Scientist: The target is a bacterial ABC-type quaternary amine transporter: MVHNNEIAVEFHDVTYLLKDRPLISNLNFTVKRGEILVLLGRSGCGKTTTMKLINRLLTPSSGEVRIEGISINDWNPIILRRHIGYVIQEIGLFPHFNVAQNVGLVPSLEGWKRDRISQRVNQLLQLVGLDPEQFADRYPDELSGGQRQRVGVARALAADPPLLLMDEPFGGLDPITRIEIQREFRQLQKQLGKTVIFVTHDIQEAFLLASRIGLMKSGKMLLIDTPAEFMKSPEKEVQEFLQCLPFLNQTDYLT

The starting minibinder is: MSDEDDKEYKEEILKLIKKNLDEGVDELVKKIKKIRKKIKNGEEVEEKEIKEVERLADFDQWLLSIAPEFSEDYLKKFIKKLK

All structures here are modelled, so every effect on binding is a prediction rather than a measurement.

The first mutant is Asn20Gln, in the binder's first helix. What does Asn20 touch, and what is the predicted effect on binding?

Colleague: The starting binder can't be placed reliably on the target, so its contacts are unknown. Improvement. Gln20 rests against Phe94 in a target loop, perhaps because the extra methylene gives it more reach while keeping the polar amide. This becomes the running best.

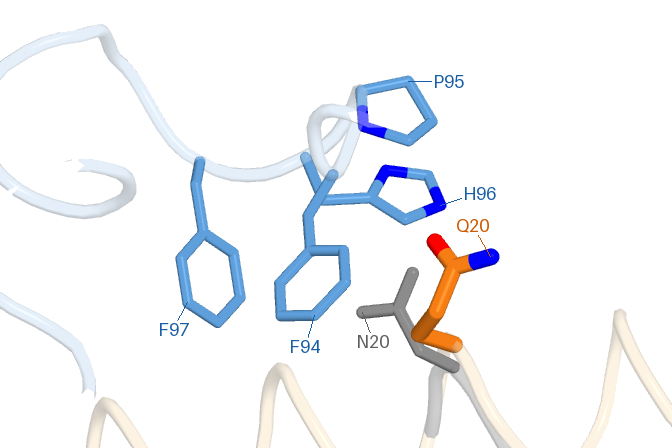
Asn20Gln beside target Phe94, Pro95, His96 and Phe97, with the old side chain gray, the new one orange and target residues blue. In every panel, a dashed line is a polar contact in that particular model; the discussion ignores those that don't recur across predictions.

Scientist: Binder Glu12, in the same helix, only grazes target Gln101. Is Glu12Arg predicted to damage binding?

Colleague: It isn't; binding holds about steady. Arg12 finds no lasting partner, which may explain why reversing the charge matters so little. Elsewhere, binder Lys10 gains a hydrogen bond to the backbone of target Leu109, while binder Glu23 loses its bond to target His96. Glu12 stays.

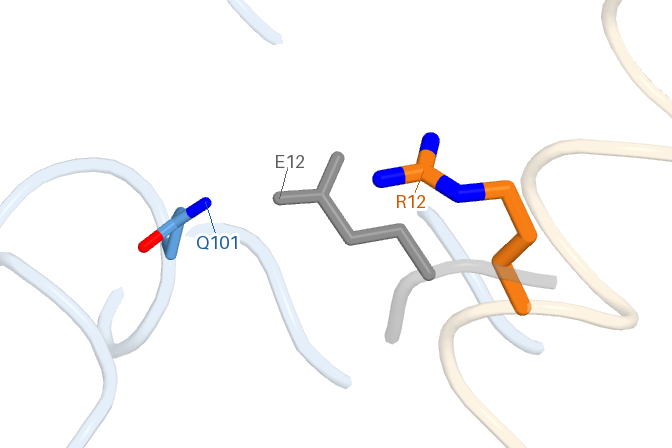
Glu12Arg with target Gln101.

Scientist: In the second helix, binder Phe59 lies against target Ile88, Gly92 and Phe94. Is Phe59Met expected to bind more tightly than the running best?

Colleague: Yes, much more tightly. Met59 touches target Phe94, and binder Ile17 picks up target Phe97. A flexible hydrophobic chain may settle against this loop more easily than a rigid ring does. The running best now carries Gln20 and Met59.

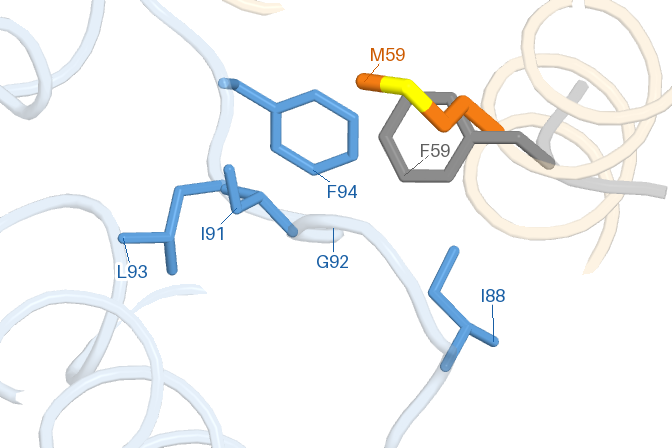
Phe59Met with target Ile88, Gly92 and Phe94.

Scientist: Met59Asp replaces that methionine next to target Phe94. Does it improve predicted binding, or is it a liability?

Colleague: It's a severe liability. Asp59 loses target Phe94 and only brushes Ile88. A short, charged side chain probably can't cover this nonpolar surface, and it is costly to withdraw from water. Met59 stays.

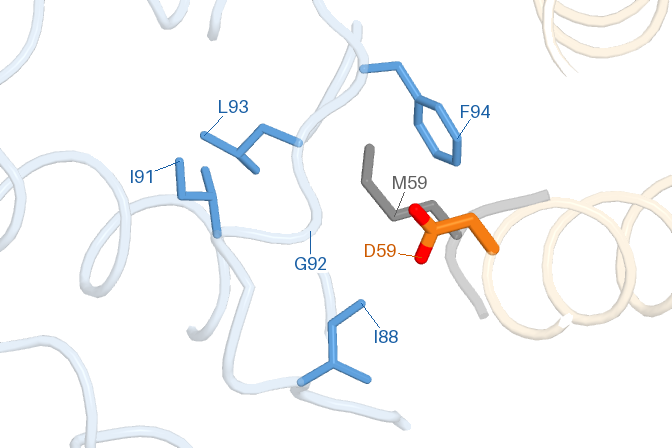
Met59Asp with target Ile88, Gly92 and Phe94.

Scientist: Binder Ile17, in the first helix, contacts target Phe97, Leu105 and Leu109. Give me a verdict on the modelled effect of Ile17Phe.

Colleague: Decline. Of those partners, Phe17 keeps only Leu105. Binder Ile66 gains target Val106, but binder Tyr9 and Met59 lose target Ile117 and Phe94, respectively. The ring may be too bulky to fit without disturbing other contacts, and it isn't kept.

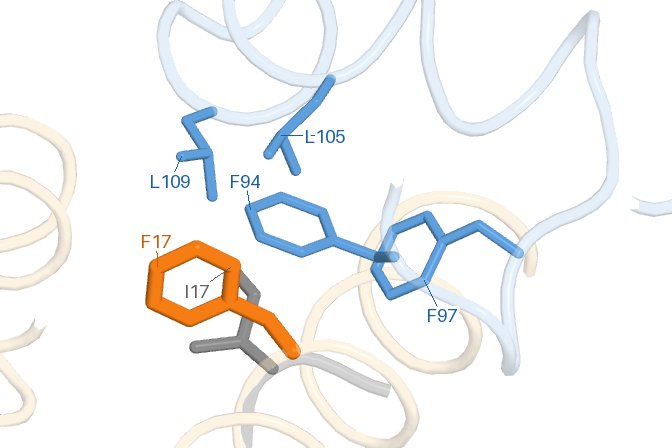
Ile17Phe with target Phe97, Leu105 and Leu109.

Scientist: A helical turn away, binder Ile13 meets target Gln101 and Ser108. Does Ile13Val harm computed binding?

Colleague: It doesn't; binding is about the same. Val13 keeps Ser108 and gives up Gln101. Valine is also branched and nonpolar, which is probably enough here. The running best retains Ile13.

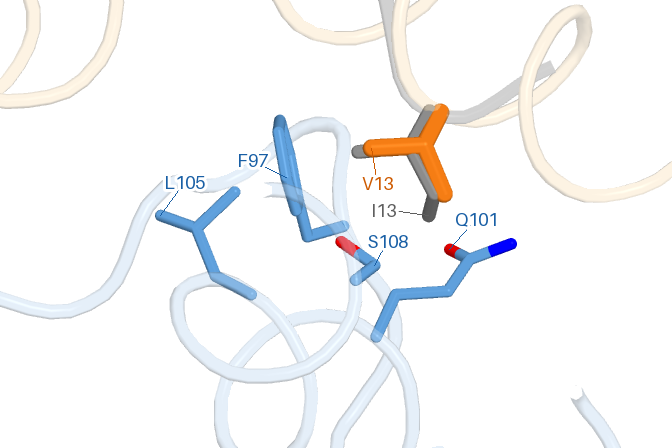
Ile13Val with target Gln101 and Ser108.

Scientist: Ile13Glu/Leu63Ala changes that same isoleucine along with binder Leu63, which touches target Phe94 from the second helix. Is this mutant predicted to bind more tightly than the running best?

Colleague: No, far less tightly. It has no reliable placement on the target, so there are no new contacts to describe. Adding charge at 13 and trimming the side chain at 63 could each spoil hydrophobic packing, but their effects can't be separated. Neither is kept.

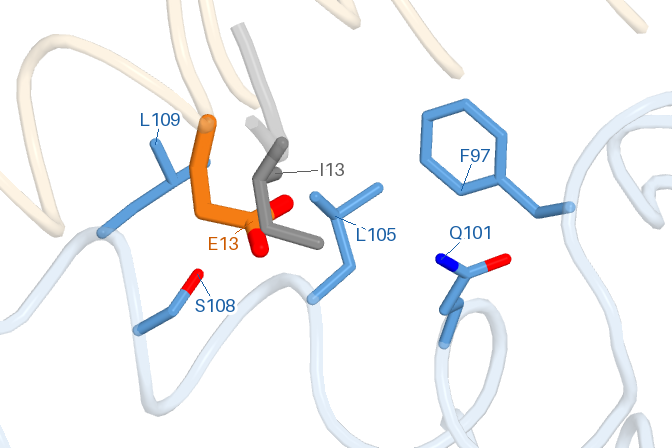
Ile13Glu with target Phe97, Gln101, Leu105 and Ser108.

Scientist: Binder Arg55, in the second helix, leans on target Glu90. Is Arg55Tyr an expected gain or a liability?

Colleague: Neither; it's roughly neutral. Tyr55 meets target Gly92 instead, and binder Ile66 loses target Arg81. Trading one loop contact for another seems to bring no net benefit, so Arg55 remains.

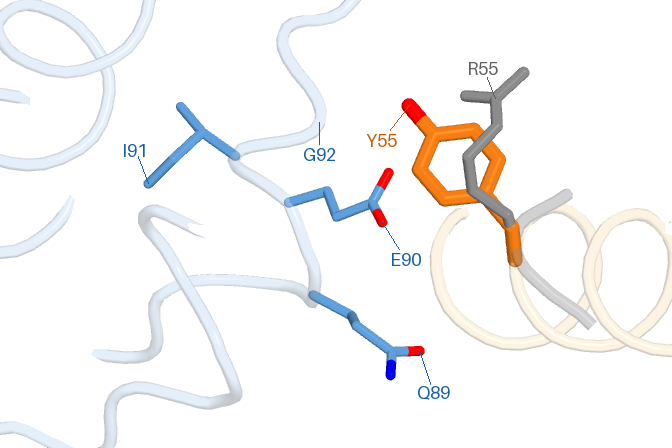
Arg55Tyr with target Glu90 and Gly92.

Scientist: Arg55Ala/Leu63Tyr replaces both the arginine by target Glu90 and the leucine by target Phe94. Briefly, what is the predicted consequence?

Colleague: A steep decline. Ala55 hardly reaches Glu90. Tyr63 still contacts Phe94, and binder Ile17 joins it, but binder Met59 and Trp62 both lose that ring. Binder Tyr9 also loses target Ile117. The new tyrosine may crowd its neighbors, though the loss of arginine could contribute. The running best is unchanged.

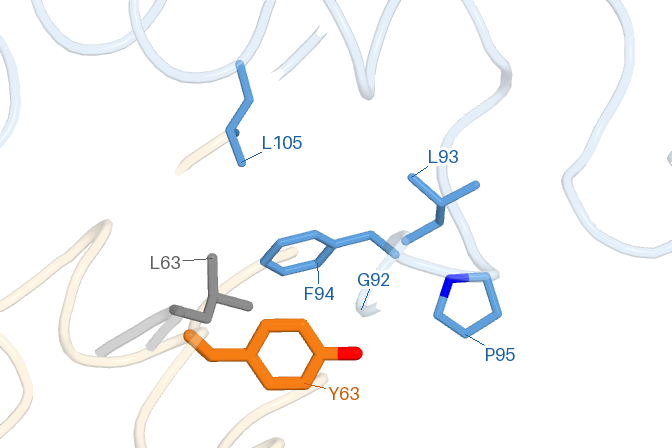
Leu63Tyr with target Phe94, Pro95 and Leu105.

Scientist: In the first helix, binder Ile17 touches target Phe97, Leu105 and Leu109, and binder Lys19 touches target His96. Does Ile17Val/Lys19Leu damage modelled binding?

Colleague: It doesn't; binding improves. Val17 keeps only Phe97, Leu19 lies against His96, and binder Lys10 gains target Leu109. A smaller residue at 17 may ease the fit, and leucine may suit the histidine ring better than charged lysine does, but neither can be credited alone. Both join Gln20 and Met59 in the running best.

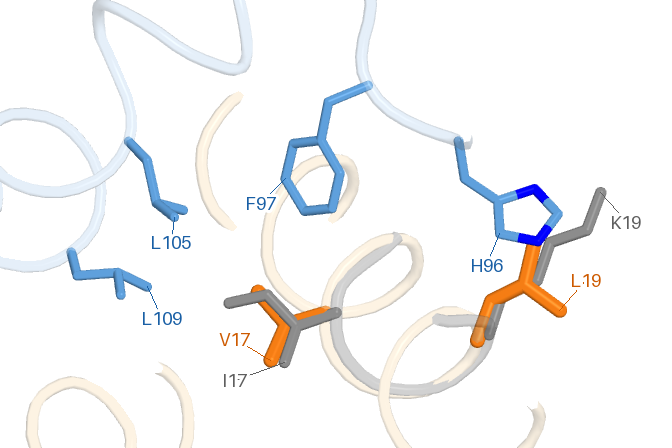
Ile17Val/Lys19Leu with target His96, Phe97, Leu105 and Leu109.

Scientist: Binder Leu63 still sits against target Phe94. Is Leu63Phe expected to bind more tightly than the running best?

Colleague: No, much less tightly. Phe63 keeps that contact and binder Pro68 gains target Ile78, but binder Met59 and Tyr9 lose target Phe94 and Ile117, respectively. The same losses appear in the mutant containing Tyr63, suggesting that an aromatic ring here crowds the interface. Leu63 stays.

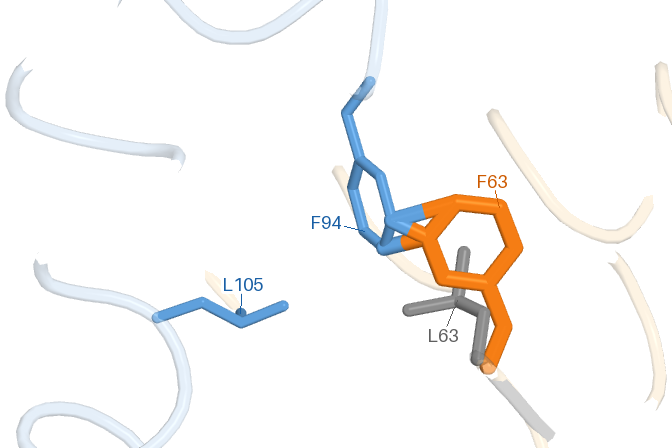
Leu63Phe with target Phe94 and Leu105.

Scientist: Early in the first helix, binder Tyr9 rests on Arg114 and Ile117 of a target helix. Does Tyr9Gln help predicted binding, or is it a liability?

Colleague: It's a liability. Gln9 holds Arg114 but loses Ile117. Nearby contacts rearrange, and the salt bridge from binder Asp3 to target Lys113 disappears. Glutamine probably lacks the broad nonpolar face needed to cover the isoleucine, so Tyr9 is retained.

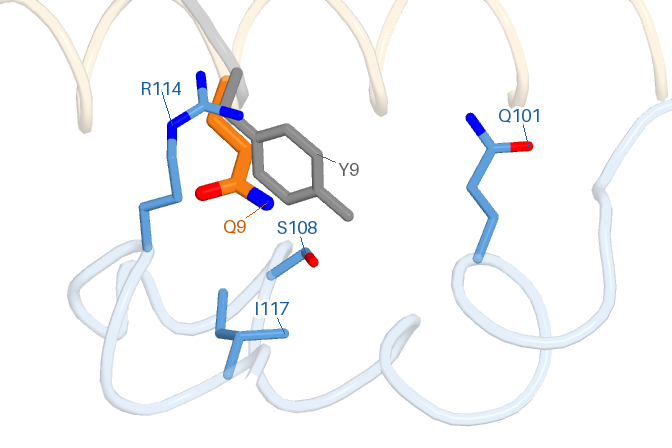
Tyr9Gln with target Arg114 and Ile117.

Scientist: Further along that helix, binder Leu16 contacts target Phe97. Sum up the computed effect of Leu16Trp.

Colleague: A large decline. Trp16 instead meets target Phe94, Pro95 and His96, and the binder shifts position. Binder Asp6 trades its salt bridge with target Lys113 for one with Arg114 and loses its hydrogen bond to that arginine's backbone. The bulky indole likely forces a poorer overall fit. Leu16 stays.

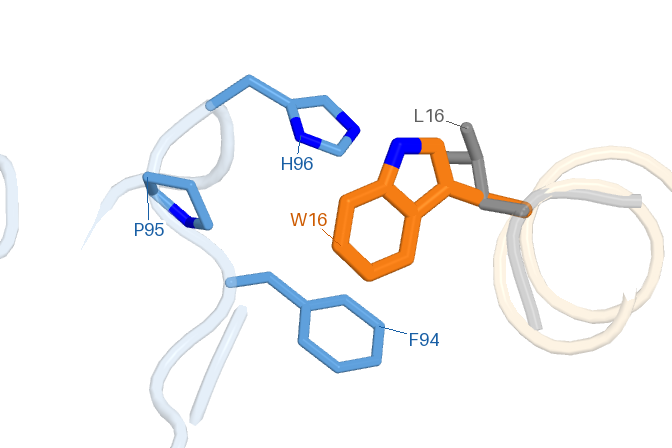
Leu16Trp with target Phe94, Pro95 and His96, the old binder laid onto the new pose.

Scientist: Binder Gln20 now touches target Phe94 and Phe97. Is Gln20Ile predicted to damage binding?

Colleague: It is; binding suffers badly. Ile20 keeps both rings and adds target His96, so its own contacts don't explain the drop. However, binder Tyr9, Val17 and Glu23 lose their packing against target Ile117, Phe97 and His96, respectively. Branching near the backbone may disturb how the helix sits, or the amide itself may matter. Gln20 remains.

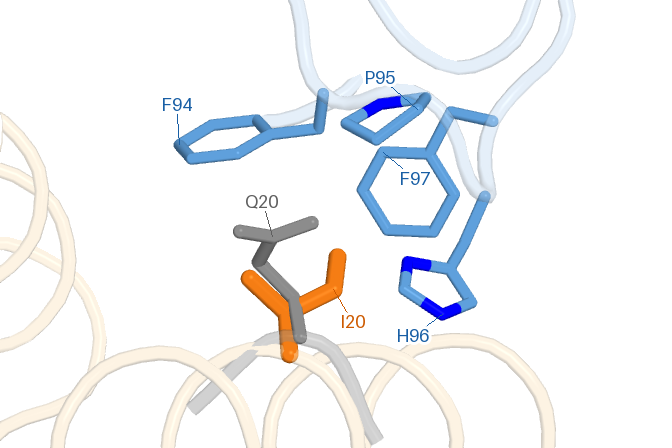
Gln20Ile with target Phe94, His96 and Phe97.

Scientist: In the second helix, binder Met59 now contacts target Ile88, Gly92 and Phe94, while binder Trp62 spans target Tyr86, Ile88, Phe94, Leu105, Val106 and Arg155. Is Met59Leu/Trp62Gln expected to bind more tightly than the running best?

Colleague: No, far less tightly. Leu59 keeps Gly92 and Phe94, and Gln62 keeps only Phe94. Binder Gln20 gains a hydrogen bond to the backbone of target His96, but binder Asp58 loses its salt bridge to target Lys52. Vacating the tryptophan's broad site is a plausible cause, though neither replacement is tested alone. Both are dropped.

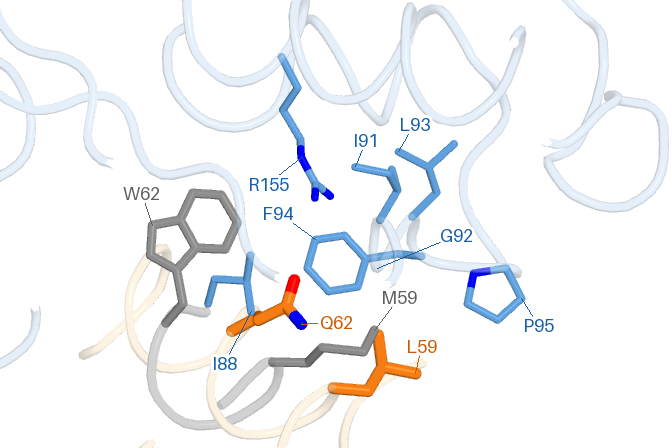
Met59Leu/Trp62Gln with target Ile88, Gly92, Phe94 and Arg155.

Scientist: Which design is best overall?

Colleague: Asn20Gln/Phe59Met/Ile17Val/Lys19Leu, which has a confidently modelled interface and is predicted to bind far better than the start. Its sequence is: MSDEDDKEYKEEILKLVKLQLDEGVDELVKKIKKIRKKIKNGEEVEEKEIKEVERLADMDQWLLSIAPEFSEDYLKKFIKKLK

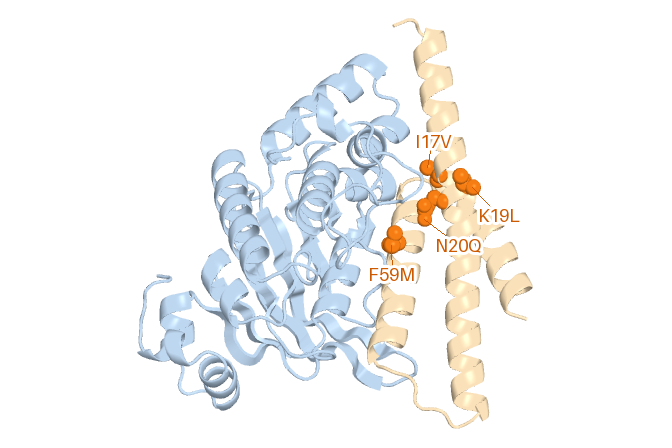
The final complex, with the target pale blue, the binder pale orange and the side chains that differ from the start as orange spheres.

Scientist: What does this target want from a binder?

Colleague: The predictions favor closely fitted, mostly nonpolar packing around the target's Phe94 to Phe97 loop and the helix bearing Leu105 and Leu109. On the binder's second helix, that means flexible methionine at 59 and leucine at 63, both against target Phe94. Tryptophan at 62 makes broad contact there and probably matters too.

On the first helix, they favor tyrosine at 9 over target Ile117, isoleucine or valine at 13, leucine at 16 against target Phe97, and glutamine at 20 reaching target Phe94 and Phe97. Valine at 17 and leucine at 19 are favored as a pair. Binder Asp3 and Asp6 form salt bridges with target Lys113, as does binder Asp58 with target Lys52, though their worth is untested. Binder positions 12 and 55 tolerate arginine and tyrosine, respectively.

The predictions argue against aspartate at 59, glutamine at 9, isoleucine at 20, and aromatic bulk at 16, 17, 59 or 63. A larger or greasier side chain can keep its own contact with this surface while costing its neighbors theirs.